The site on this target, an eRF1 domain-containing protein from the TACK group of archaea, posed a mixed chemical problem. Its helices and strands presented leucines, valine and alanines beside charged side chains and a glycine-containing loop. A nanobody had to cover the greasy surface while satisfying the polar groups around it.

Target sequence: MGAVKKLVLADTMLRETSDEKRLQIEALMKEVERKGGRIIVVSTGHEAGAKLLALGGVAALLRFAQR

Starting nanobody: QVQLVESGGGLVQAGGSLRLSCAVSGRTSSILAIGWFRQAPGKEREFVAGINWDTGSTYVADSAKGRFTISRDNAKNSVYLQMDSLKPEDTALYYCAAEDLLSALESGGDGGYAYWGQGTQVTVSS

Predicted structure:
């Protein structure tokens, strides 16, 4: 469970989602940081961030998932 | 908690068009994205197209770029895959799938889609 090493978010997810979804994302960010993970916010003005947004806007890198 | 039901598959001649529908129901408030995937016999399941549930931003895989379009009708909680210029190699069982906030974390960025429909068959004859 403290498995998330990095949480990557498209910046649009923090501004252009419903208040409910934004609160859920903010709570998630807090929990990831509490367990020692990092939050990476990427701009959707760049190709990689725009692709991330289209695929859901949130991705996690796990500490020990090798499979 | 989230149910996905595909429809719209069928038999079509090469060069033709089909529109697939994905009806999304249940607990949709935490959904991040809906994706369309396909699996032909003997092949691995592959991503076709995805759409951000909130923003409507879309991404289409290279194999389908320019031919397939994904869209969402927010009023009906439905997602569509419009498939034009179909080729025999598009023949596959097509699934819609949902990624929610929790499943994105559990998968580590690979296969973050936790909810899957039963699939709808698309067959493209030459």
């Amino acid at each position: 469970m403290g498995a998330v090493k990095k949480l990557v978010l498209a910046d649009t997810m923090l501004r252009e989602t419903s208040d409910e979804k934004r609160l859920q994302i903010e709570a998630l960010m807090k929990e990831v940081e509490r367990k020692g993970g990092r939050i990476i916010v990427v701009s959707t003005g760049h190709e990689a961030g725009a692709k991330l947004l289209a695929l859901g806007g949130v991705a996690a890198l796990l500490r020990f998932a090798q499979r | 908690q989230v149910q996905l039901v595909e429809s719209g598959g069928g038999l079509v001649q090469a060069g033709g068009s089909l529109r697939l529908s994905c009806a999304v129901s249940g607990r949709t408030s935490s959904i991040l994205a809906i994706g369309w995937f396909r699996q032909a016999p003997g092949k691995e399941r592959e991503f076709v197209a995805g759409i951000n549930w909130d923003t409507g931003s879309t991404y289409v895989a290279d194999s389908a770029k320019g031919r397939f379009t994904i869209s969402r009708d927010n009023a009906k909680n439905s997602v569509y895959l419009q498939m034009d210029s179909l080729k025999p190699e598009d023949t596959a069982l097509y699934y819609c799938a949902a990624e929610d906030l929790l499943s994105a974390l559990e998968s580590g960025g690979d296969g973050g889609y936790a909810y899957w429909g039963q699939g709808t068959q698309v067959t493209v004859s030459s």

Every structure and binding effect described here was computed, so however plausible, each remains an unmeasured prediction. Residues are numbered sequentially along each chain, not by an antibody scheme. The starting nanobody served as the first lead.

## Design 1: CDR1

With S29R and L32P, the design came out far behind in the prediction. In the current lead, binder Ser29 only grazed target Glu20, Lys21 and Gln24, while binder Leu32 packed against target Gly56 and Val58. The variant had no reliable pose. Proline may have distorted the loop, but arginine could also have contributed.

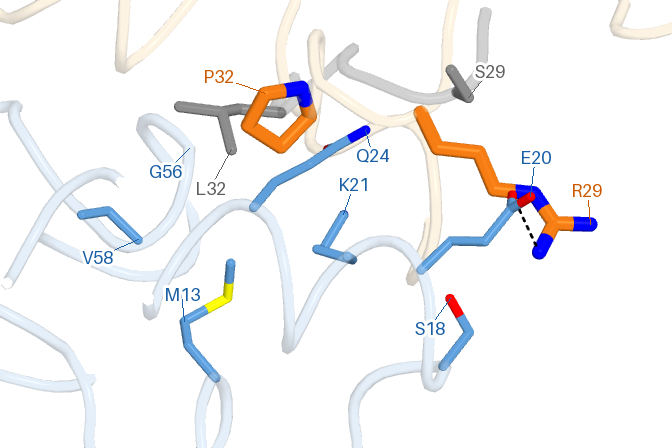
S29R and L32P near target Lys21, Gln24, Gly56 and Val58, with old side chains gray, new ones orange and target residues blue. Throughout, dashed lines are the polar contacts of just the one model drawn; a bond that most other predictions lack is treated as absent in the text.

## Design 2: Isoleucines in CDR1

S29I and L32I greatly reduced predicted binding, again leaving no trustworthy pose. Isoleucine is as hydrophobic as leucine but branches nearer the backbone, so shape may have mattered at binder position 32. At position 29, it also put a greasy group beside polar target residues.

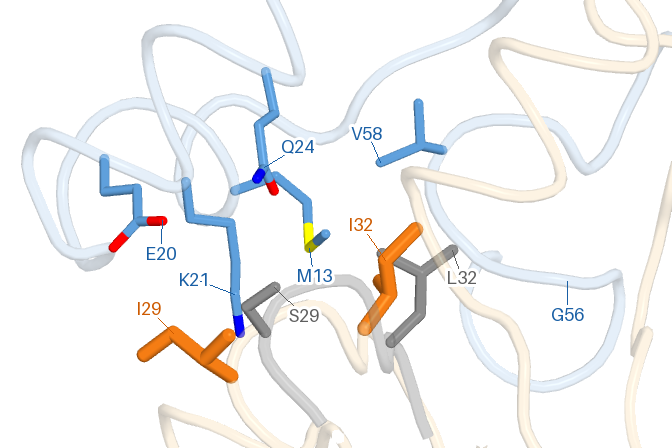
S29I and L32I near target Glu20, Lys21, Gly56 and Val58.

## Design 3: CDR3

E99K and L101M improved predicted binding. Binder Glu99 had only brushed the target, whereas Lys99 hydrogen-bonded to the backbone of target Leu55. Lysine can donate to a carbonyl oxygen, which glutamate cannot. Binder Met101 kept leucine's packing on target Gln24, Ile25 and Leu28 but lost Val58. This design became the current lead.

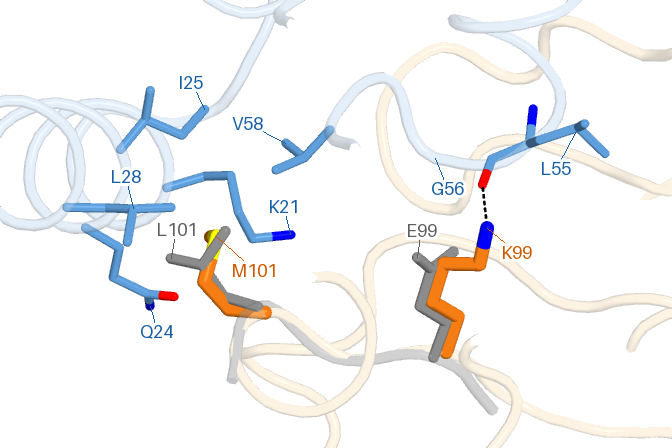
E99K and L101M with target Gln24, Ile25, Leu28 and Leu55.

## Design 4: Positions 55 and 101

Predicted binding was essentially unchanged by T55V and M101F. Binder Val55 packed on target Thr12, Glu16 and Leu53, which threonine had scarcely reached. Binder Phe101 kept target Gln24 and Ile25 but traded Leu28 for Lys21. A gain and a loss may have cancelled, and neither substitution was kept.

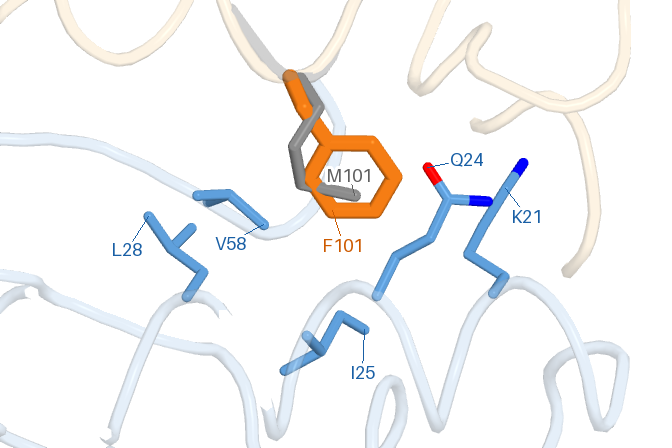
M101F beside target Lys21, Gln24, Ile25 and Leu28.

## Design 5: Polar residues in CDR1

The pair S29Q and L32T came out behind in the prediction. Binder Gln29 gained a backbone hydrogen bond to target Lys21, and binder Asn52 added packing on target Ala54. However, Thr32 held only target Gly56, losing Val58. The shorter side chain plausibly gave up useful hydrophobic contact.

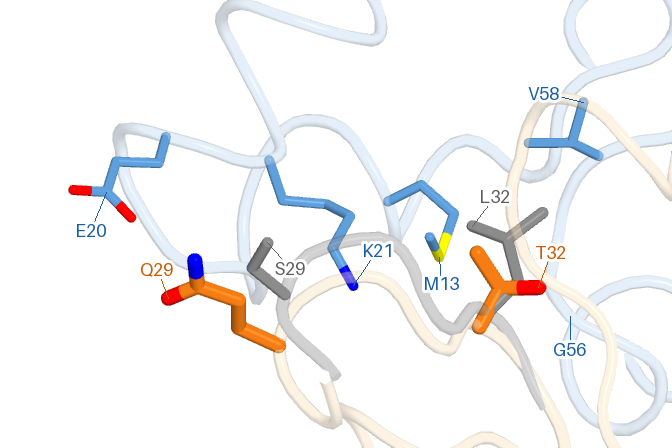
S29Q and L32T near target Lys21, Gly56 and Val58.

## Design 6: CDR2

N52Y and Y59G left predicted binding sharply reduced, with no dependable pose. Binder Asn52 had packed on target Leu53 and hydrogen-bonded to the backbone of Leu53 and Ala54. Tyrosine was probably too bulky for that close approach, while glycine removed the side chain that binder Tyr59 had rested on target Lys51.

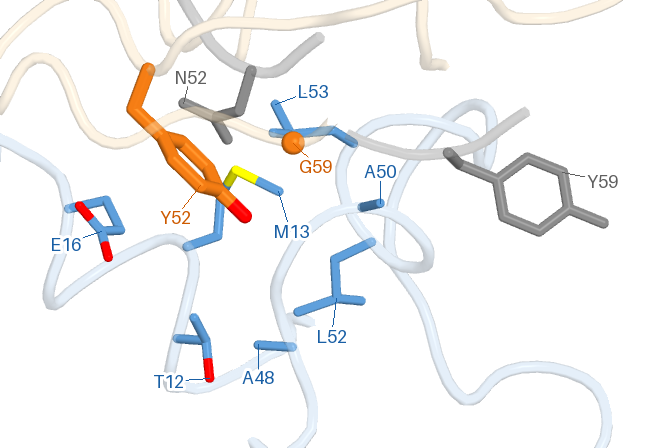
N52Y and Y59G with target Met13, Ala50, Leu52 and Leu53.

## Design 7: Tyrosines in CDR2 and CDR3

Combining N52Y with M101Y put the design far behind in the prediction. It could not be placed confidently, so the fate of binder Met101's helix contacts was unknown. Phenylalanine had been tolerated there, making Tyr52, shared with design 6, the likelier cause.

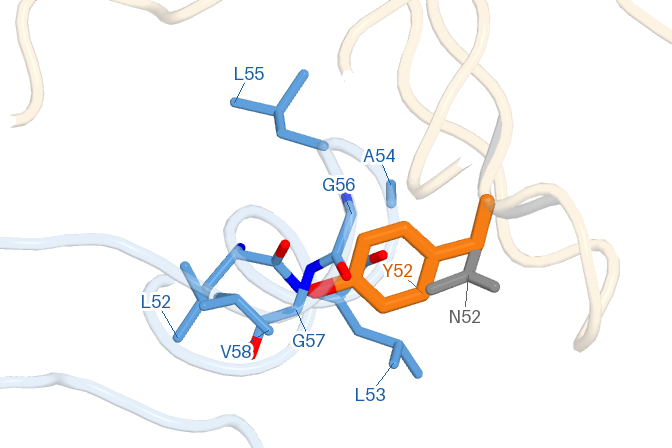
N52Y, laid onto the earlier design's pose, near target Leu53, Ala54 and Leu55.

## Design 8: Positions 99 and 103

K99E and S103G reduced predicted binding. Restoring binder Glu99 removed the hydrogen bond to the backbone of target Leu55. Position 103 made no lasting contact with either residue, so the result pointed to Lys99, although glycine might also have loosened the loop.

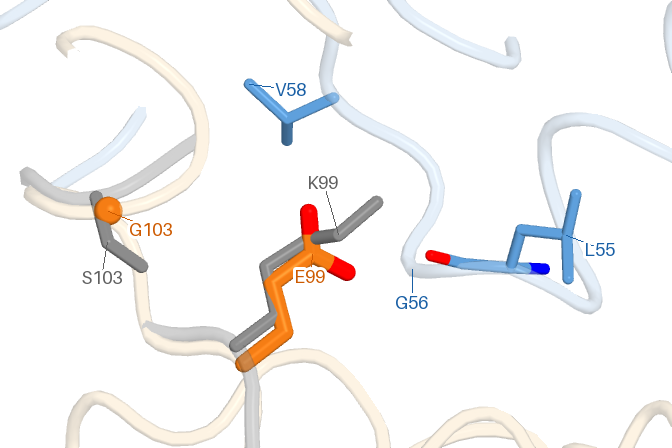
K99E and S103G with target Leu55, Gly56 and Val58.

## Design 9: Positions 29 and 105

Predicted binding fell with S29W and L105A. Binder Trp29 packed on target Glu20, and binder Leu32 and Ala104 picked up target Lys21 and Val58, respectively. Ala105 still touched target Leu28 but lost leucine's contact with Met1. The added contacts may not have repaid the loss of hydrophobic bulk.

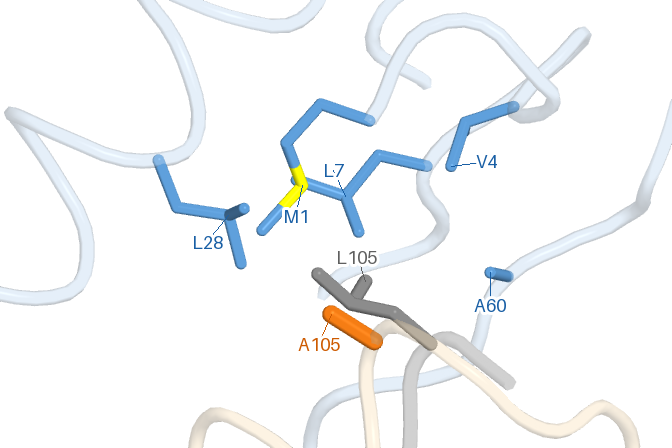
L105A near target Met1, Leu7, Leu28 and Ala60.

## Design 10: Leucines in CDR2

The design with I51L and Y59L came out ahead in the prediction and became the current lead. Binder position 51 only skimmed target Ala54, before and after. Binder Leu59 kept tyrosine's contact with target Lys51 and added Leu55, suggesting that an aliphatic side chain fitted this surface better.

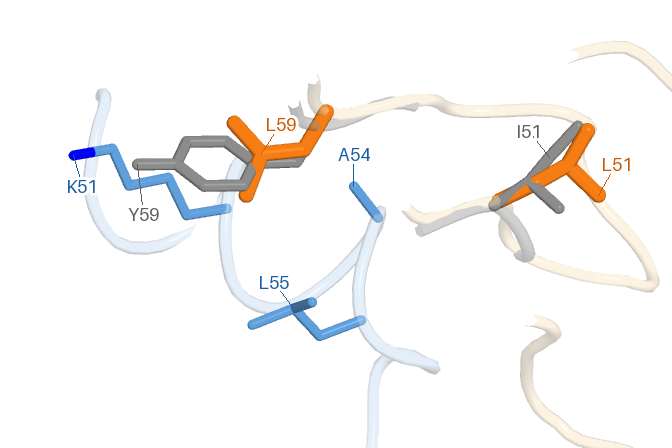
I51L and Y59L with target Lys51, Ala54 and Leu55.

## Design 11: Positions 51 and 101

L51I and M101L made no appreciable difference to predicted binding, and the current lead stayed. Binder position 51 remained marginal. Leu101 kept target Gln24 but lost Ile25 and Leu28, so the contacts did not explain the tie. Both substitutions were reversions, suggesting that Leu59 and Lys99 had driven the earlier gains.

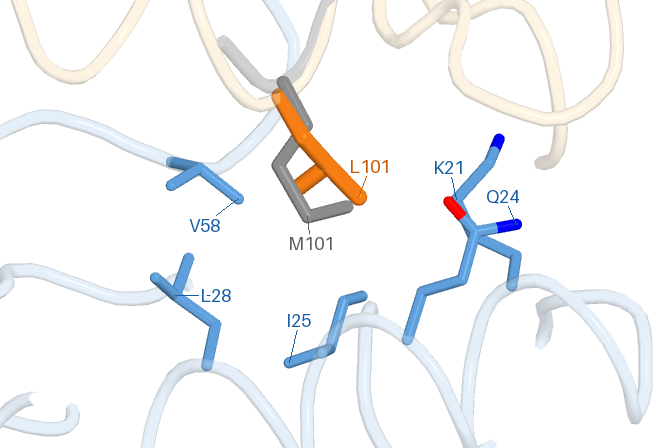
M101L beside target Gln24, Ile25 and Leu28.

## Design 12: Positions 50 and 55

Predicted binding improved with G50S and T55V, and both were carried forward. Binder Ser50 hydrogen-bonded to the backbone of target Ala54, which glycine had hardly touched. Binder Val55 exchanged threonine's contact with target Glu16 for Thr12 and Leu53, while binder Leu105 gained target Ala60. Since T55V had been part of a neutral pair, the serine may have mattered more, though neither was tested alone.

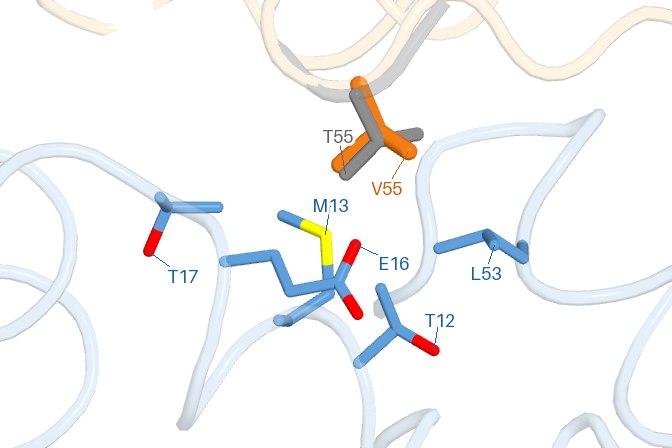
T55V among target Thr12, Glu16 and Leu53.

## Design 13: Positions 50 and 59

S50G and L59Y came out behind in the prediction. Binder Gly50 lost the hydrogen bond to target Ala54, and Tyr59 rested on target Lys51 instead of Leu55. Binder Asn52 and Asp54 gained hydrogen bonds to the backbone of target Ala54 and Ser18, respectively, but these apparently did not compensate.

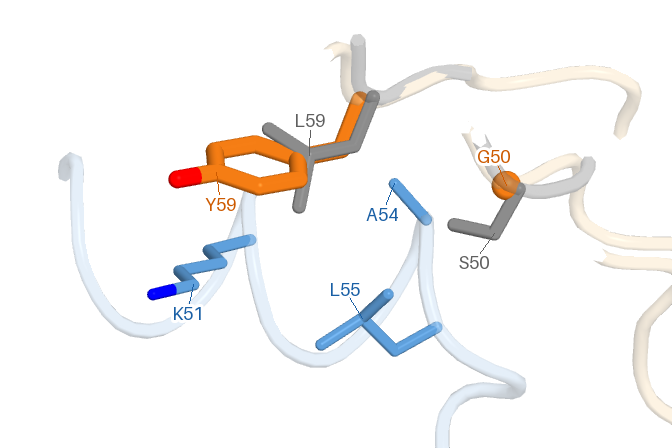
S50G and L59Y with target Lys51, Ala54 and Leu55.

## Design 14: Positions 52 and 108

N52D and G108N greatly reduced predicted binding. Binder Asp52 still packed on target Leu53 but lost the backbone hydrogen bond, probably because aspartate lacks asparagine's side-chain donor. Position 108 stayed peripheral. Binder Val55 lost target Thr12, and binder Met101 exchanged target Gln24 and Leu28 for Val58, suggesting a wider shift.

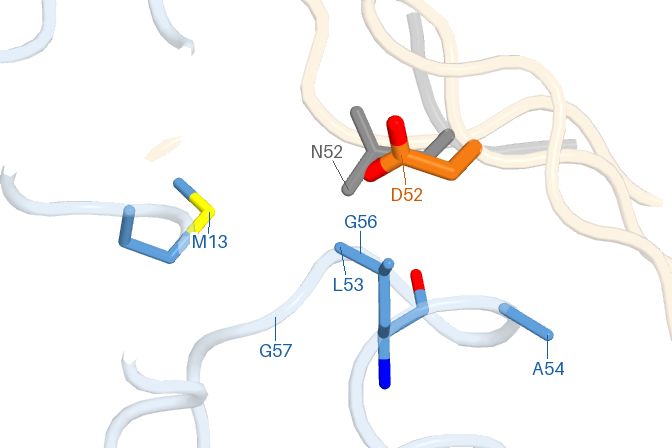
N52D near target Leu53, Ala54 and Gly56.

## Design 15: Positions 108 and 113

With G108W and Y113Q, predicted binding stayed about level. Binder Trp108 packed on target Val8, Ala59 and Ala60, a strand region glycine had only grazed, while Gln113 lost tyrosine's faint touch on target Leu55. The extra packing brought no evident net benefit, and the current lead was retained.

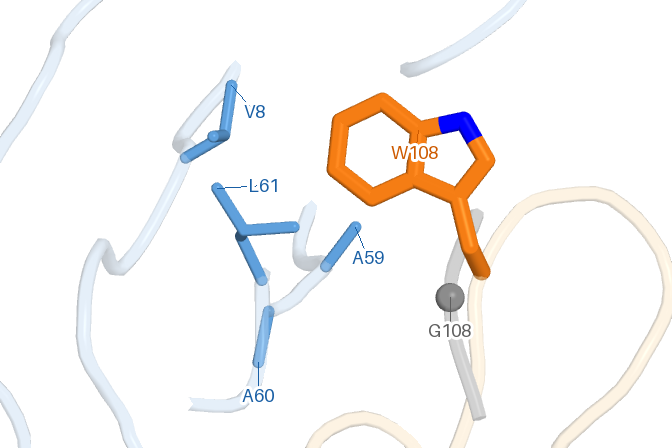
G108W against target Val8, Ala59 and Ala60.

## Design 16: Positions 52 and 105

N52R and L105M finished far behind in the prediction, without a credible pose. Binder Leu105 had covered target Leu28 and Ala60, and methionine was a fairly conservative replacement. More probably, arginine was too long to reproduce binder Asn52's bond to the backbone of target Leu53.

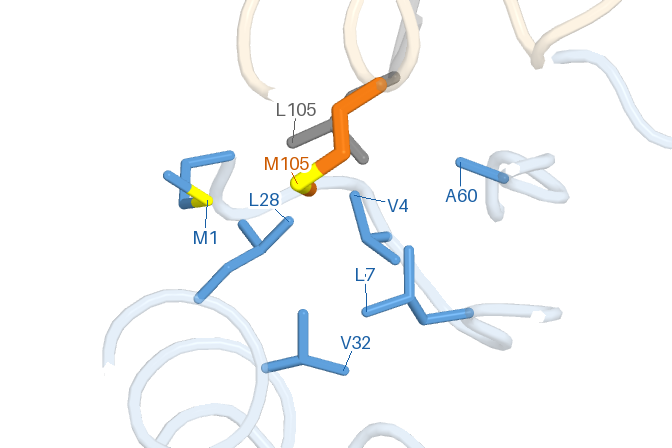
L105M near target Leu7, Leu28 and Ala60.

## What the target wants

Design 12 was the best overall, far ahead of the start in the prediction and with a confidently modelled interface. It carried G50S, I51L, T55V, Y59L, E99K and L101M.

Final nanobody: QVQLVESGGGLVQAGGSLRLSCAVSGRTSSILAIGWFRQAPGKEREFVASLNWDVGSTLVADSAKGRFTISRDNAKNSVYLQMDSLKPEDTALYYCAAKDMLSALESGGDGGYAYWGQGTQVTVSS

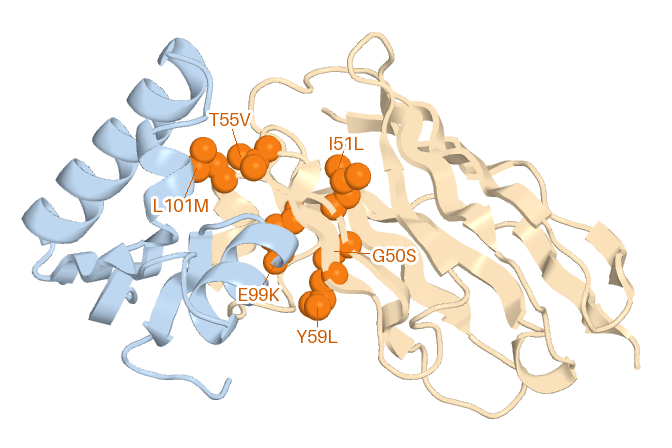
The final complex, with the target pale blue, the binder pale orange and side chains that differ from the start as orange spheres.

The predictions favored hydrogen-bond donors aimed at the target backbone from Leu53 to Leu55: binder Asn52, Ser50 and Lys99. Asn52 appeared the least negotiable, since every design replacing it fell far behind, though always alongside another substitution.

Around these bonds, they favored hydrophobic cover. Binder Leu32 lay on target Gly56 and Val58, Leu59 and framework Phe47 on target Leu55, Val55 on target Thr12 and Leu53, and Leu105 on target Leu28 and Ala60. Binder position 101, facing the helix around target Gln24, accepted methionine, leucine or phenylalanine. At the polar edge, target Lys21 formed a salt bridge with binder Asp54 and hydrogen bonds involving binder Ser29 and Ile31.

The predictions argued against bulk or charge at binder position 52, glutamate at 99, shrinking Leu105, and replacing Ser29 and Leu32 together. Tryptophans at the rim added contacts, but neither design containing one improved predicted binding.